The target was an NTR domain-containing protein from the mussel Mytilus, possibly a single domain of the full protein. Its binding site combined aromatic and aliphatic side chains on strands and loops with exposed backbone and several charged groups. All structures and binding effects described here were predicted by computation, and none was measured.

Target sequence: MRTMMIYSSLLVICCFVISEQSCLCGGYWYTQEIVCQSKLVIEATIESFLENDYYKKYQISVTKIYKGKGEYDTLTDKTTLETPNSYLVCGALGLKVGSSYILTASIRNGKMTIITCDLKVEVSKATNTMLEGLAGKYEENCDCQPPNDFDEQIVLWRTNKQHCGYPHCRINRDAVCARDKNYQCKMFVIH

Starting sequence of the 84-residue helical minibinder: RRRMTPEEALQRKLQSPQYPQILEALKEGVAKGMSEELLLDHVGIRTPYFIPGLRYYDVDDEEMEEYALKYFRDVIREIAREAQ

Backbone model:
């Protein structure tokens, strides 16, 4: 098999594996980036679901709001989490009834929507770093830019204090991209 | 934050590795008999993920969605015509 030689470092080689993702999300996302881009970050229990040929509608109980309380208060339906009923358009079809999740969501027509690209972490499996991030460190640092596998961001991160550097080979998805003492964004694992 | 027009945002989306996957999803949806309206709703649900790094720009979300849906309506109609 031909070894791919790249100008940069061994870190670029390690990130090569990520490109095989099957969902239409276009690469991988650090937890912080998902949180910063999302309107809502909540903790919810999946109570039941209904579905037709086109949508799966989870009935949920929201137990905590990490981000987007104002947006949440505008919802006309606070109990439905809707997703396309097809993996073809990245429907989030695997949420288990009876389980509690940390979720990101969008709002459309007064309802919460979710797709595969959203955060969907069982509460029991959340890392300490993620919980500290959700407690405020992700949102406080949305002006820092975690590594991104797209476009001109790769060039910018090498010359810009707002960028947290190169993608890590062994992804610590929950790490916080935050400013250090020199006002430079770097990745941290929090304990 | 730098202001980004809906047209600039869409142009970045069209150049992303994600776009061919969206196009294939639309083709499969048409082949499965999904209506134009349903396909557009599924595209709209994905709007927050259209542009990598969107949060680094000041973009009007409603304008962006309107422009994207207008563009994809034409794409869906072309796919449907070719399938006949």
């Amino acid at each position: 098999m031909r070894t791919m030689m790249i100008y940069s470092s061994l870190l670029v080689i390690c990130c090569f594996v990520i490109s095989e993702q099957s969902c239409l999300c276009g690469g991988y996302w650090y937890t912080q980036e998902i949180v910063c881009q999302s309107k809502l970050v909540i903790e919810a229990t999946i109570e039941s679901f209904l579905e037709n040929d086109y949508y799966k509608k989870y009935q949920i109980s929201v137990t905590k709001i990490y981000k987007g309380k104002g947006e949440y208060d505008t919802l006309t339906d606070k109990t439905t989490l809707e997703t396309p009923n097809s993996y073809l358009v990245c429907g989030a079809l695997g949420l288990k009834v009876g389980s509690s999740y940390i979720l990101t969501a969008s709002i459309r027509n007064g309802k919460m929507t979710i797709i595969t690209c959203d955060l969907k972490v069982e509460v029991s499996k959340a890392t300490n770093t993620m919980l500290e991030g959700l407690a405020g460190k992700y949102e406080e640092n949305c002006d820092c830019q975690p590594p991104n596998d797209f476009d001109e961001q790769i060039v910018l991160w090498r010359t810009n204090k707002q960028h947290c550097g190169y993608p890590h080979c062994r992804i610590n998805r929950d790490a916080v991209c935050a400013r250090d003492k020199n006002y430079q964004c770097k990745m941290f694992v929090i304990h | 934050r730098r202001r980004m027009t809906p047209e600039e945002a869409l142009q970045r989306k069209l150049q992303s590795p994600q776009y061919p996957q969206i196009l294939e999803a639309l083709k499969e949806g048409v082949a499965k008999g999904m209506s134009e309206e349903l396909l557009l709703d599924h595209v709209g649900i994905r709007t927050p993920y259209f542009i990598p790094g969107l949060r680094y720009y000041d973009v009007d979300d409603e304008e962006m969605e309107e422009y994207a849906l207008k563009y994809f309506r034409d794409v869906i109609r072309e796919i449907a015509r070719e399938a006949q």

The first step changed L to I at position 38 and H to Y at position 42, and computed binding went up. Both lay in the binder's third helix. I38 rested against target Y54 and Y55, as leucine had. Y42 kept the histidine's contacts with target Y55 and V89, and added P84 and a hydrogen bond to the Y54 backbone. The longer, hydroxyl-bearing side chain plausibly helped, although it was not tested alone. Both substitutions entered the parent sequence, the best design so far.

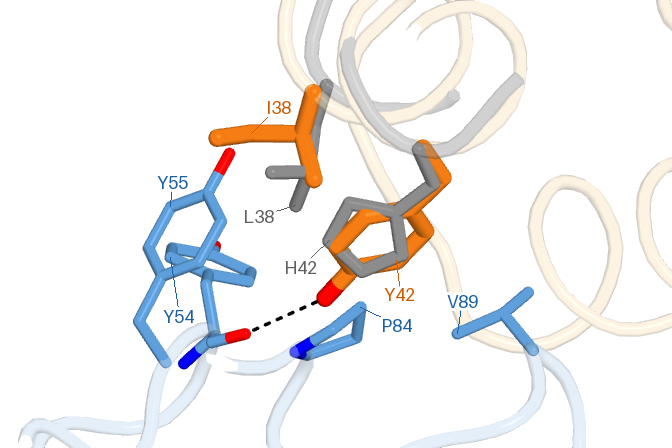
H to Y at position 42 and L to I at position 38, with old side chains gray, new ones orange, and target Y54, Y55, P84 and V89 blue. Throughout, dashed lines are the polar contacts of just the one model drawn; a bond that most other predictions lack is treated as absent in the text.

Next, I to F at position 45 with I to R at position 51 scored above the parent sequence. In helix 3, I45 had touched target P84 and R108. In a shifted pose, F45 lay against target Y55, E82, T83, P84, T113 and I115, suggesting that a broad ring suited this surface. Loop position 51, previously without a lasting contact, now hydrogen-bonded to the side chain and backbone of target Q37. Both were kept.

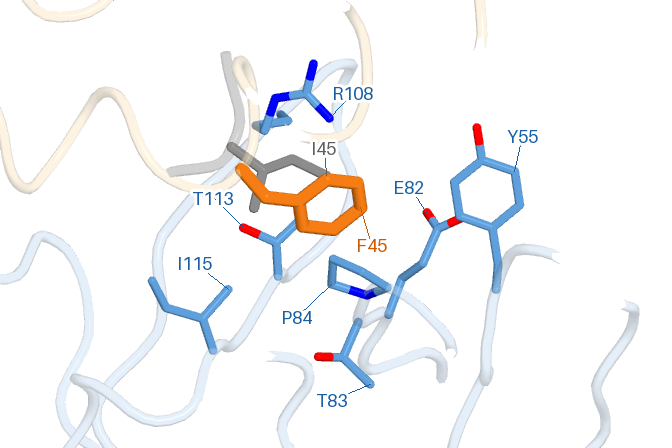
I to F at position 45, among target Y55, P84, R108, T113 and I115.

F to L at position 45 with Y to W at position 49 was predicted to be severely damaging. Binder Y49, a helical turn beyond F45, had lain against target Y28, I115 and C117 and hydrogen-bonded to D118. The variant could not be placed reliably. Leucine may have covered too little surface, while tryptophan added bulk and removed the hydroxyl.

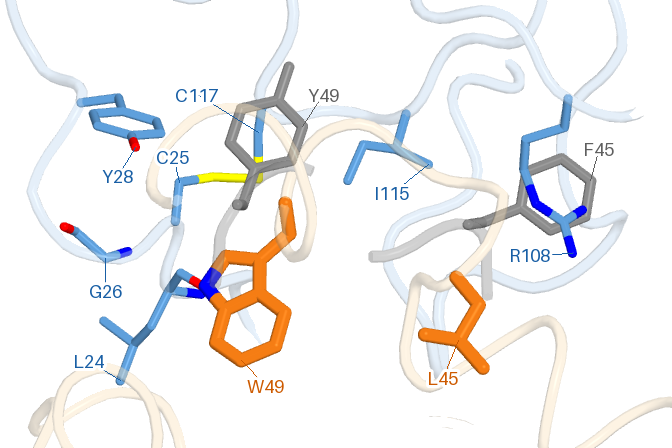
F to L at position 45 and Y to W at position 49, overlaid on the parent pose near target Y28, R108, I115 and C117.

With K to H at position 13 and G to Y at position 44, computed binding went down sharply. K13, in helix 1, had formed salt bridges with target D149 and D151, and the G44 backbone had hydrogen-bonded to target R108. No dependable pose emerged, but lost positive charge or crowding by the new ring could have been responsible.

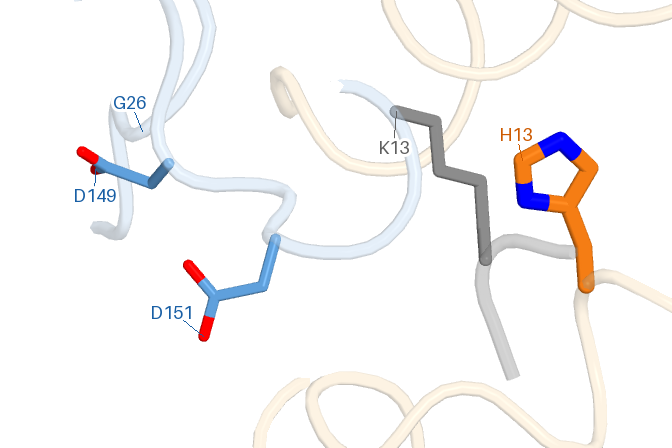
K to H at position 13, with target G26, D149 and D151.

The following step combined Q to M at position 18, I to Q at position 38 and L to P at position 54, and scored far below the parent sequence. Q18 had contacted target L24 and G26, I38 the target's Y54 and Y55, and L54 the target's E33, C36 and Q37. With the new binding mode uncertain, weaker hydrophobic contact and a proline-constrained loop were only possible explanations.

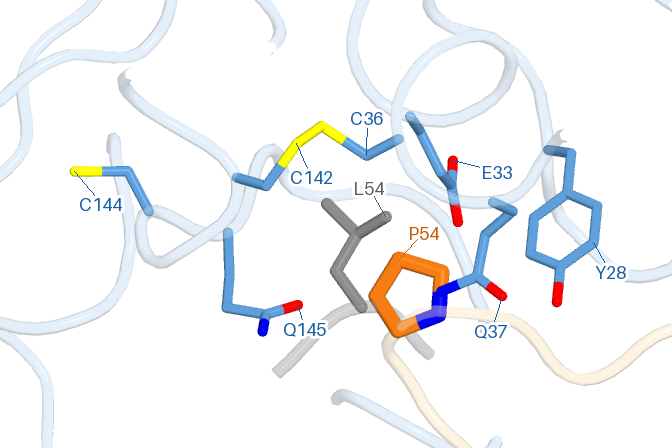
L to P at position 54, overlaid on the parent pose beside target E33, C36 and Q37.

After E to D at position 28, P to S at position 52 and L to Y at position 54, the modelled interface deteriorated greatly. The pose moved, and the shorter D28 lost contact with target L88. Position 52 only grazed the target in either form. The new tyrosine met target E152 instead of the leucine's partners E33, C36 and Q37, apparently a poor exchange.

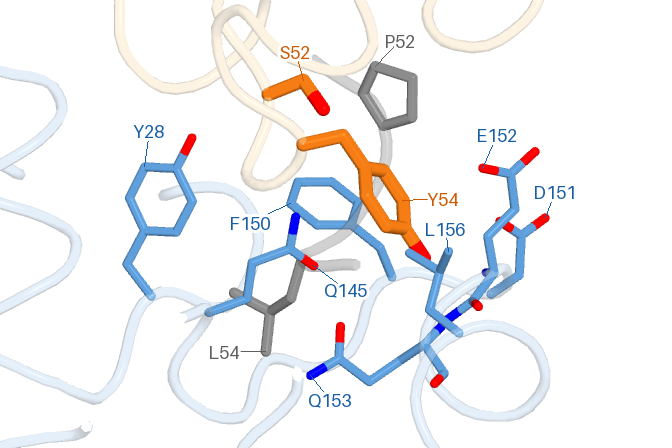
L to Y at position 54 and P to S at position 52, with the old binder overlaid on the new pose near target Y28 and E152.

Y to R at position 56 with D to L at position 61 was predicted to be advantageous. Loop residue Y56 had leaned on target Q145 and Q162, whereas R56 reached target L156 and formed a salt bridge with E152. In helix 4, L61 gave up the aspartate's salt bridge to target K39 and found no stable partner. The new charge pair may have outweighed the lost one, and both substitutions were carried forward.

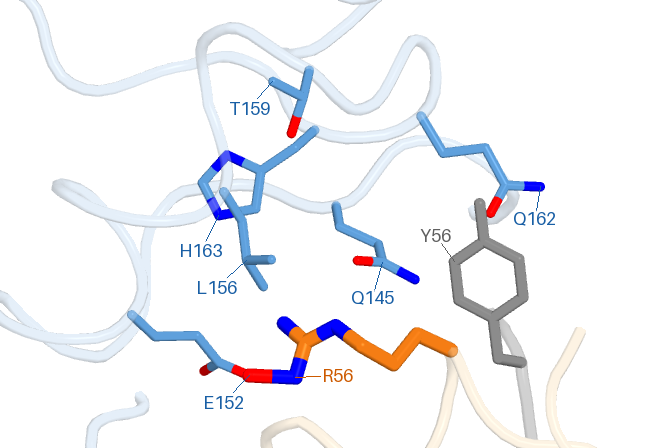
Y to R at position 56, with target Q145, E152, L156 and Q162.

Changing M to R at position 34, Y to E at position 49 and E to Q at position 62 sent computed binding far down. M34 had touched target Y54, while E62 had only brushed target K39. No trustworthy pose resulted. Glutamate at 49 removed a well-embedded ring and would have put negative charge near target D118, a likely liability.

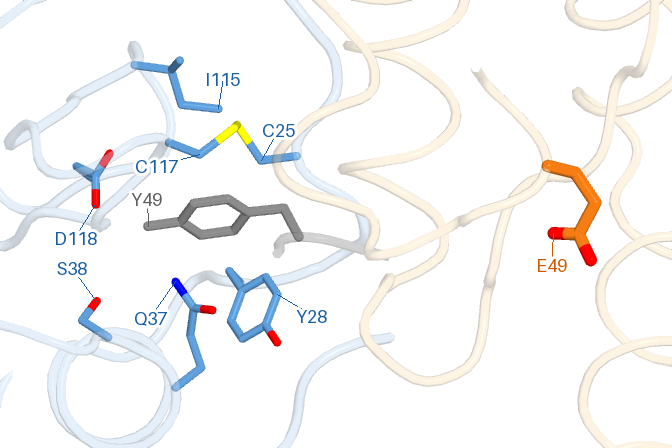
Y to E at position 49, overlaid on the parent pose among target Y28, Q37, I115, C117 and D118.

D to I at position 41 with F to Q at position 45 was expected to hurt considerably. D41 had hydrogen-bonded to target Y55 and paired with R108, and an isoleucine side chain could do neither. Glutamine also lacked the flat hydrophobic face of F45. Either loss might explain why the complex could not be modelled with confidence.

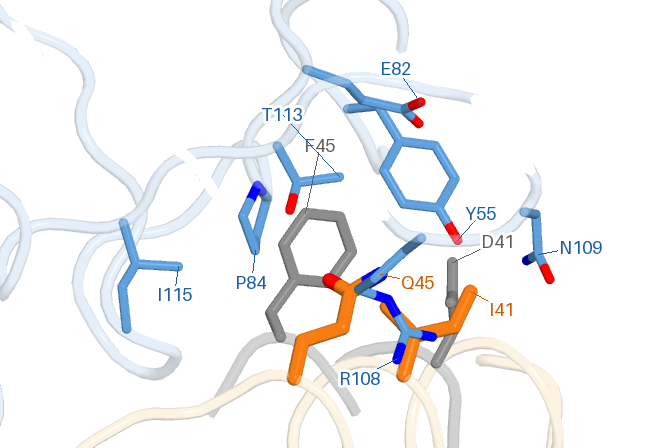
D to I at position 41 and F to Q at position 45, overlaid on the parent pose near target Y55, P84 and R108.

A step pairing G to K at position 44 with Y to W at position 49 scored far below the parent sequence, and its placement was unresolved. Lysine may have been repelled by target R108, the partner of the G44 backbone. Tryptophan again removed the hydroxyl available to target D118, although neither tryptophan variant isolated that effect.

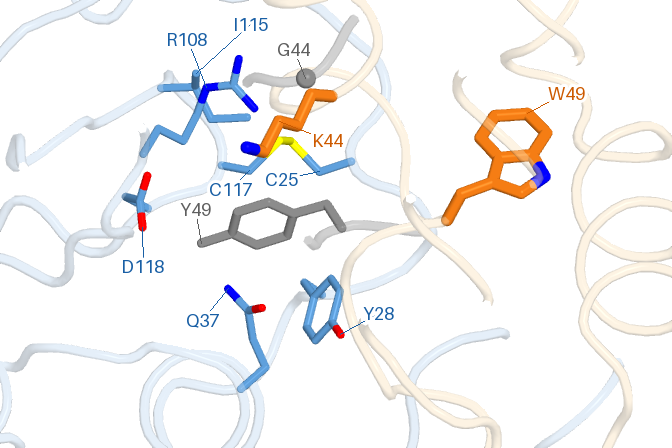
G to K at position 44 and Y to W at position 49, overlaid on the parent pose near target Y28, R108 and D118.

Y to R at position 42, Y to F at position 49 and P to E at position 52 were together predicted to be highly damaging. There was no reliable structure to inspect. The variant lacked the ring that had met target Y55, P84 and V89, the hydroxyl directed at target D118, and the proline that had rested on target G26 and Y28. Keeping an aromatic ring at 49 was not enough in this combination.

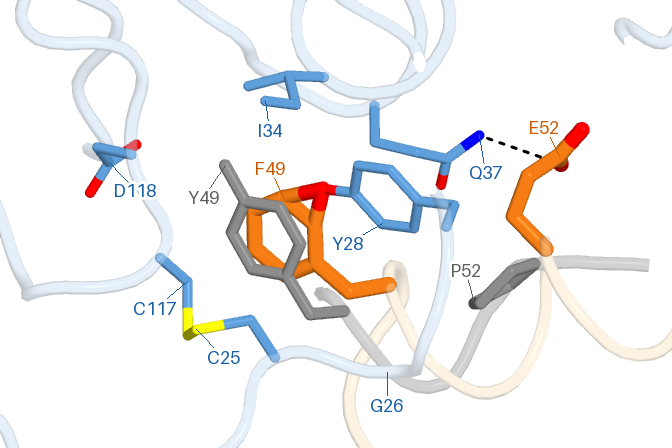
Y to F at position 49 and P to E at position 52, with target G26, Y28, Q37 and D118.

With E to M at position 28, M to S at position 34 and R to V at position 56, computed binding dropped steeply. The old side chains had contacted target L88, Y54 and the E152 and L156 patch, respectively. The pose was uncertain, but serine and valine may have been too short to reach their partners, and valine could not form a salt bridge.

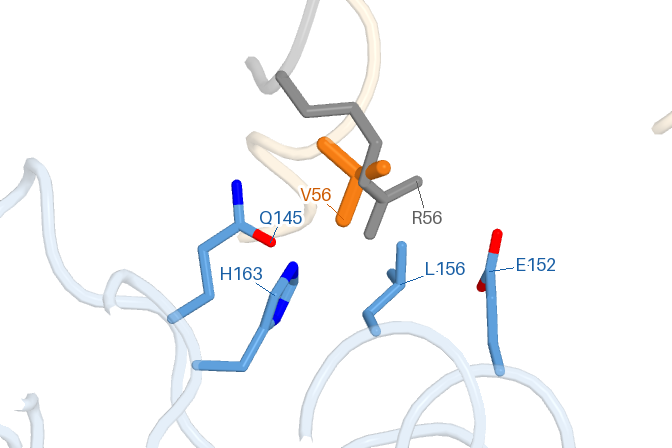
R to V at position 56, with target Q145, E152, L156 and H163.

F to I at position 45 and R to Y at position 56 restored two starting residues, and the modelled interface deteriorated markedly. In the altered pose, I45 reached only target T113. Y56 met target Q145, N148 and Q153 instead of E152 and L156. Binder R12 picked up a salt bridge to target E152, evidently without making up the difference.

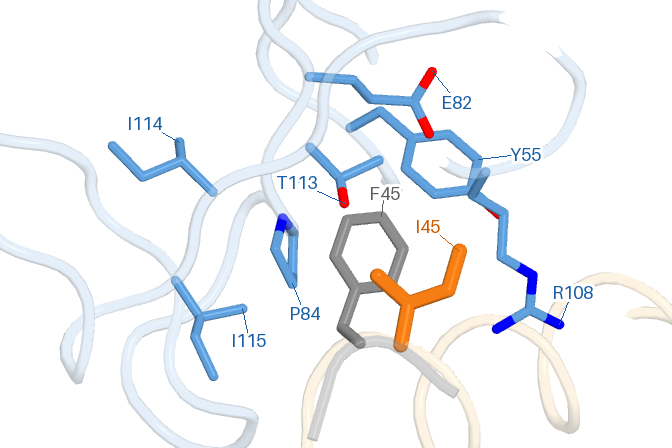
F to I at position 45, among target Y55, E82, P84, T113 and I115.

G to A at position 44 with F to Q at position 45 was expected to hurt badly, and gave no convincing pose. Even a methyl group may have crowded target R108, which had hydrogen-bonded to the glycine backbone, but losing the F45 ring from the surface around target Y55, P84 and I115 could have been sufficient.

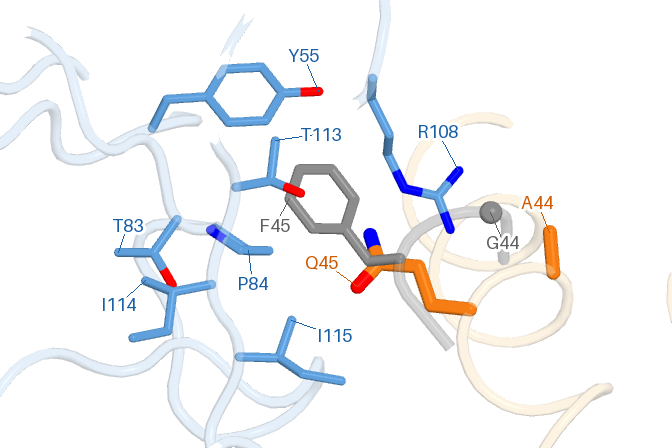
G to A at position 44 and F to Q at position 45, with target Y55, P84, R108 and I115.

P to E at position 20, I to Q at position 22 and R to M at position 46 together scored above the parent sequence. In helix 2, position 20 remained without a persistent contact, while Q22 gained one with target L24. In helix 3, M46 lost the arginine's hydrogen bond to the L24 backbone but kept target C90 and added I115, nonpolar neighbours suited to methionine. As the pose shifted, binder K13 hydrogen-bonded to the target G26 backbone, F50 met target L24, and the R51 backbone bonded to target Y28, while binder Q21 lost its hydrogen bonds. The gain could not be assigned to one substitution, and all three were kept.

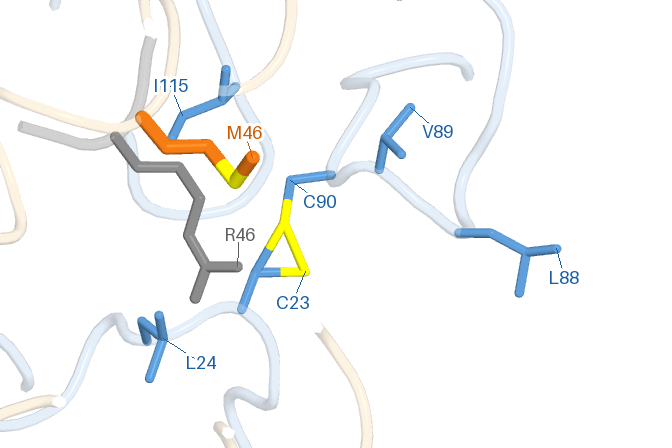
R to M at position 46, with target L24, C90 and I115.

L to M at position 54 with L to K at position 69 lowered computed binding. In the parent sequence, L54 had only skimmed target Q145 and E152, whereas M54 lay against target Q32, E33, C36, C142 and P146, so its added contacts did not explain the decline. K69, in helix 4, brought positive charge near target R108, and the binder's P52 backbone lost its hydrogen bond to target Y28. Those costs may have outweighed the extra packing.

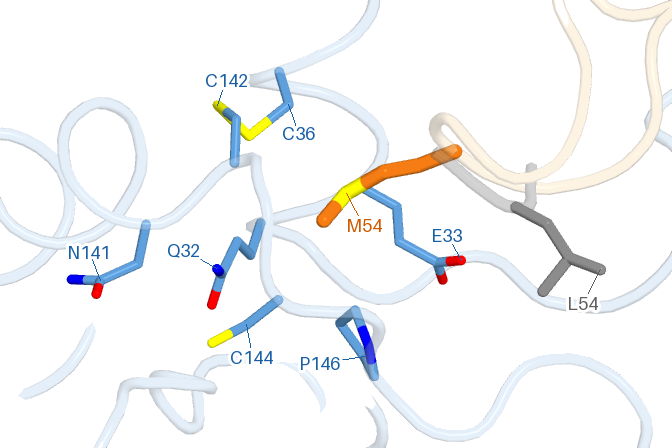
L to M at position 54, with target Q32, E33, C36, C142 and P146.

The best design overall was the parent sequence produced by the substitutions at positions 20, 22 and 46. It also carried I38, Y42, F45, R51, R56 and L61, had a confidently modelled interface, and scored far above the start.

Final sequence: RRRMTPEEALQRKLQSPQYEQQLEALKEGVAKGMSEEILLDYVGFMTPYFRPGLRRYDVDLEEMEEYALKYFRDVIREIAREAQ

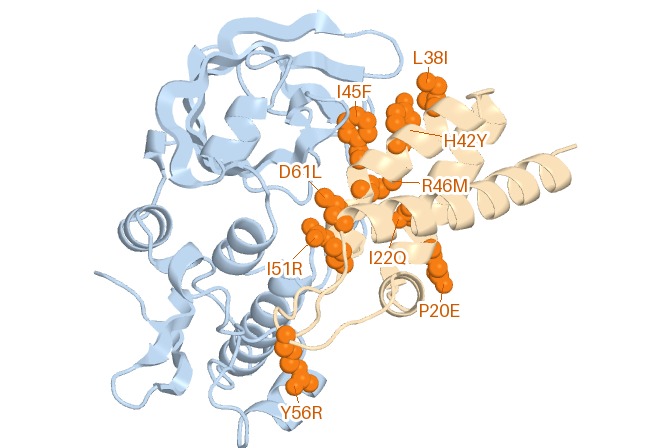
The whole final complex, with the target pale blue, the binder pale orange and side chains that differ from the start as orange spheres.

Because every substitution was tested alongside others, the target's preferences remained inferences from combinations. The predictions favored an interface carried by binder helix 3. This meant a hydrophobic residue at 38 against target Y54 and Y55, aspartate at 41 for target Y55 and R108, tyrosine at 42 for packing and a backbone hydrogen bond, and glycine at 44 beside target R108. Further along, they favored phenylalanine at 45 across target Y55, P84 and I115, methionine at 46 against target C90 and I115, and tyrosine at 49 hydrogen-bonded to target D118. Binder K13, Q22, R51 and R56 supported the edges. The predictions disfavored variants that replaced binder F45, Y49 or G44, gave up arginine at 56, or put positive charge near target R108.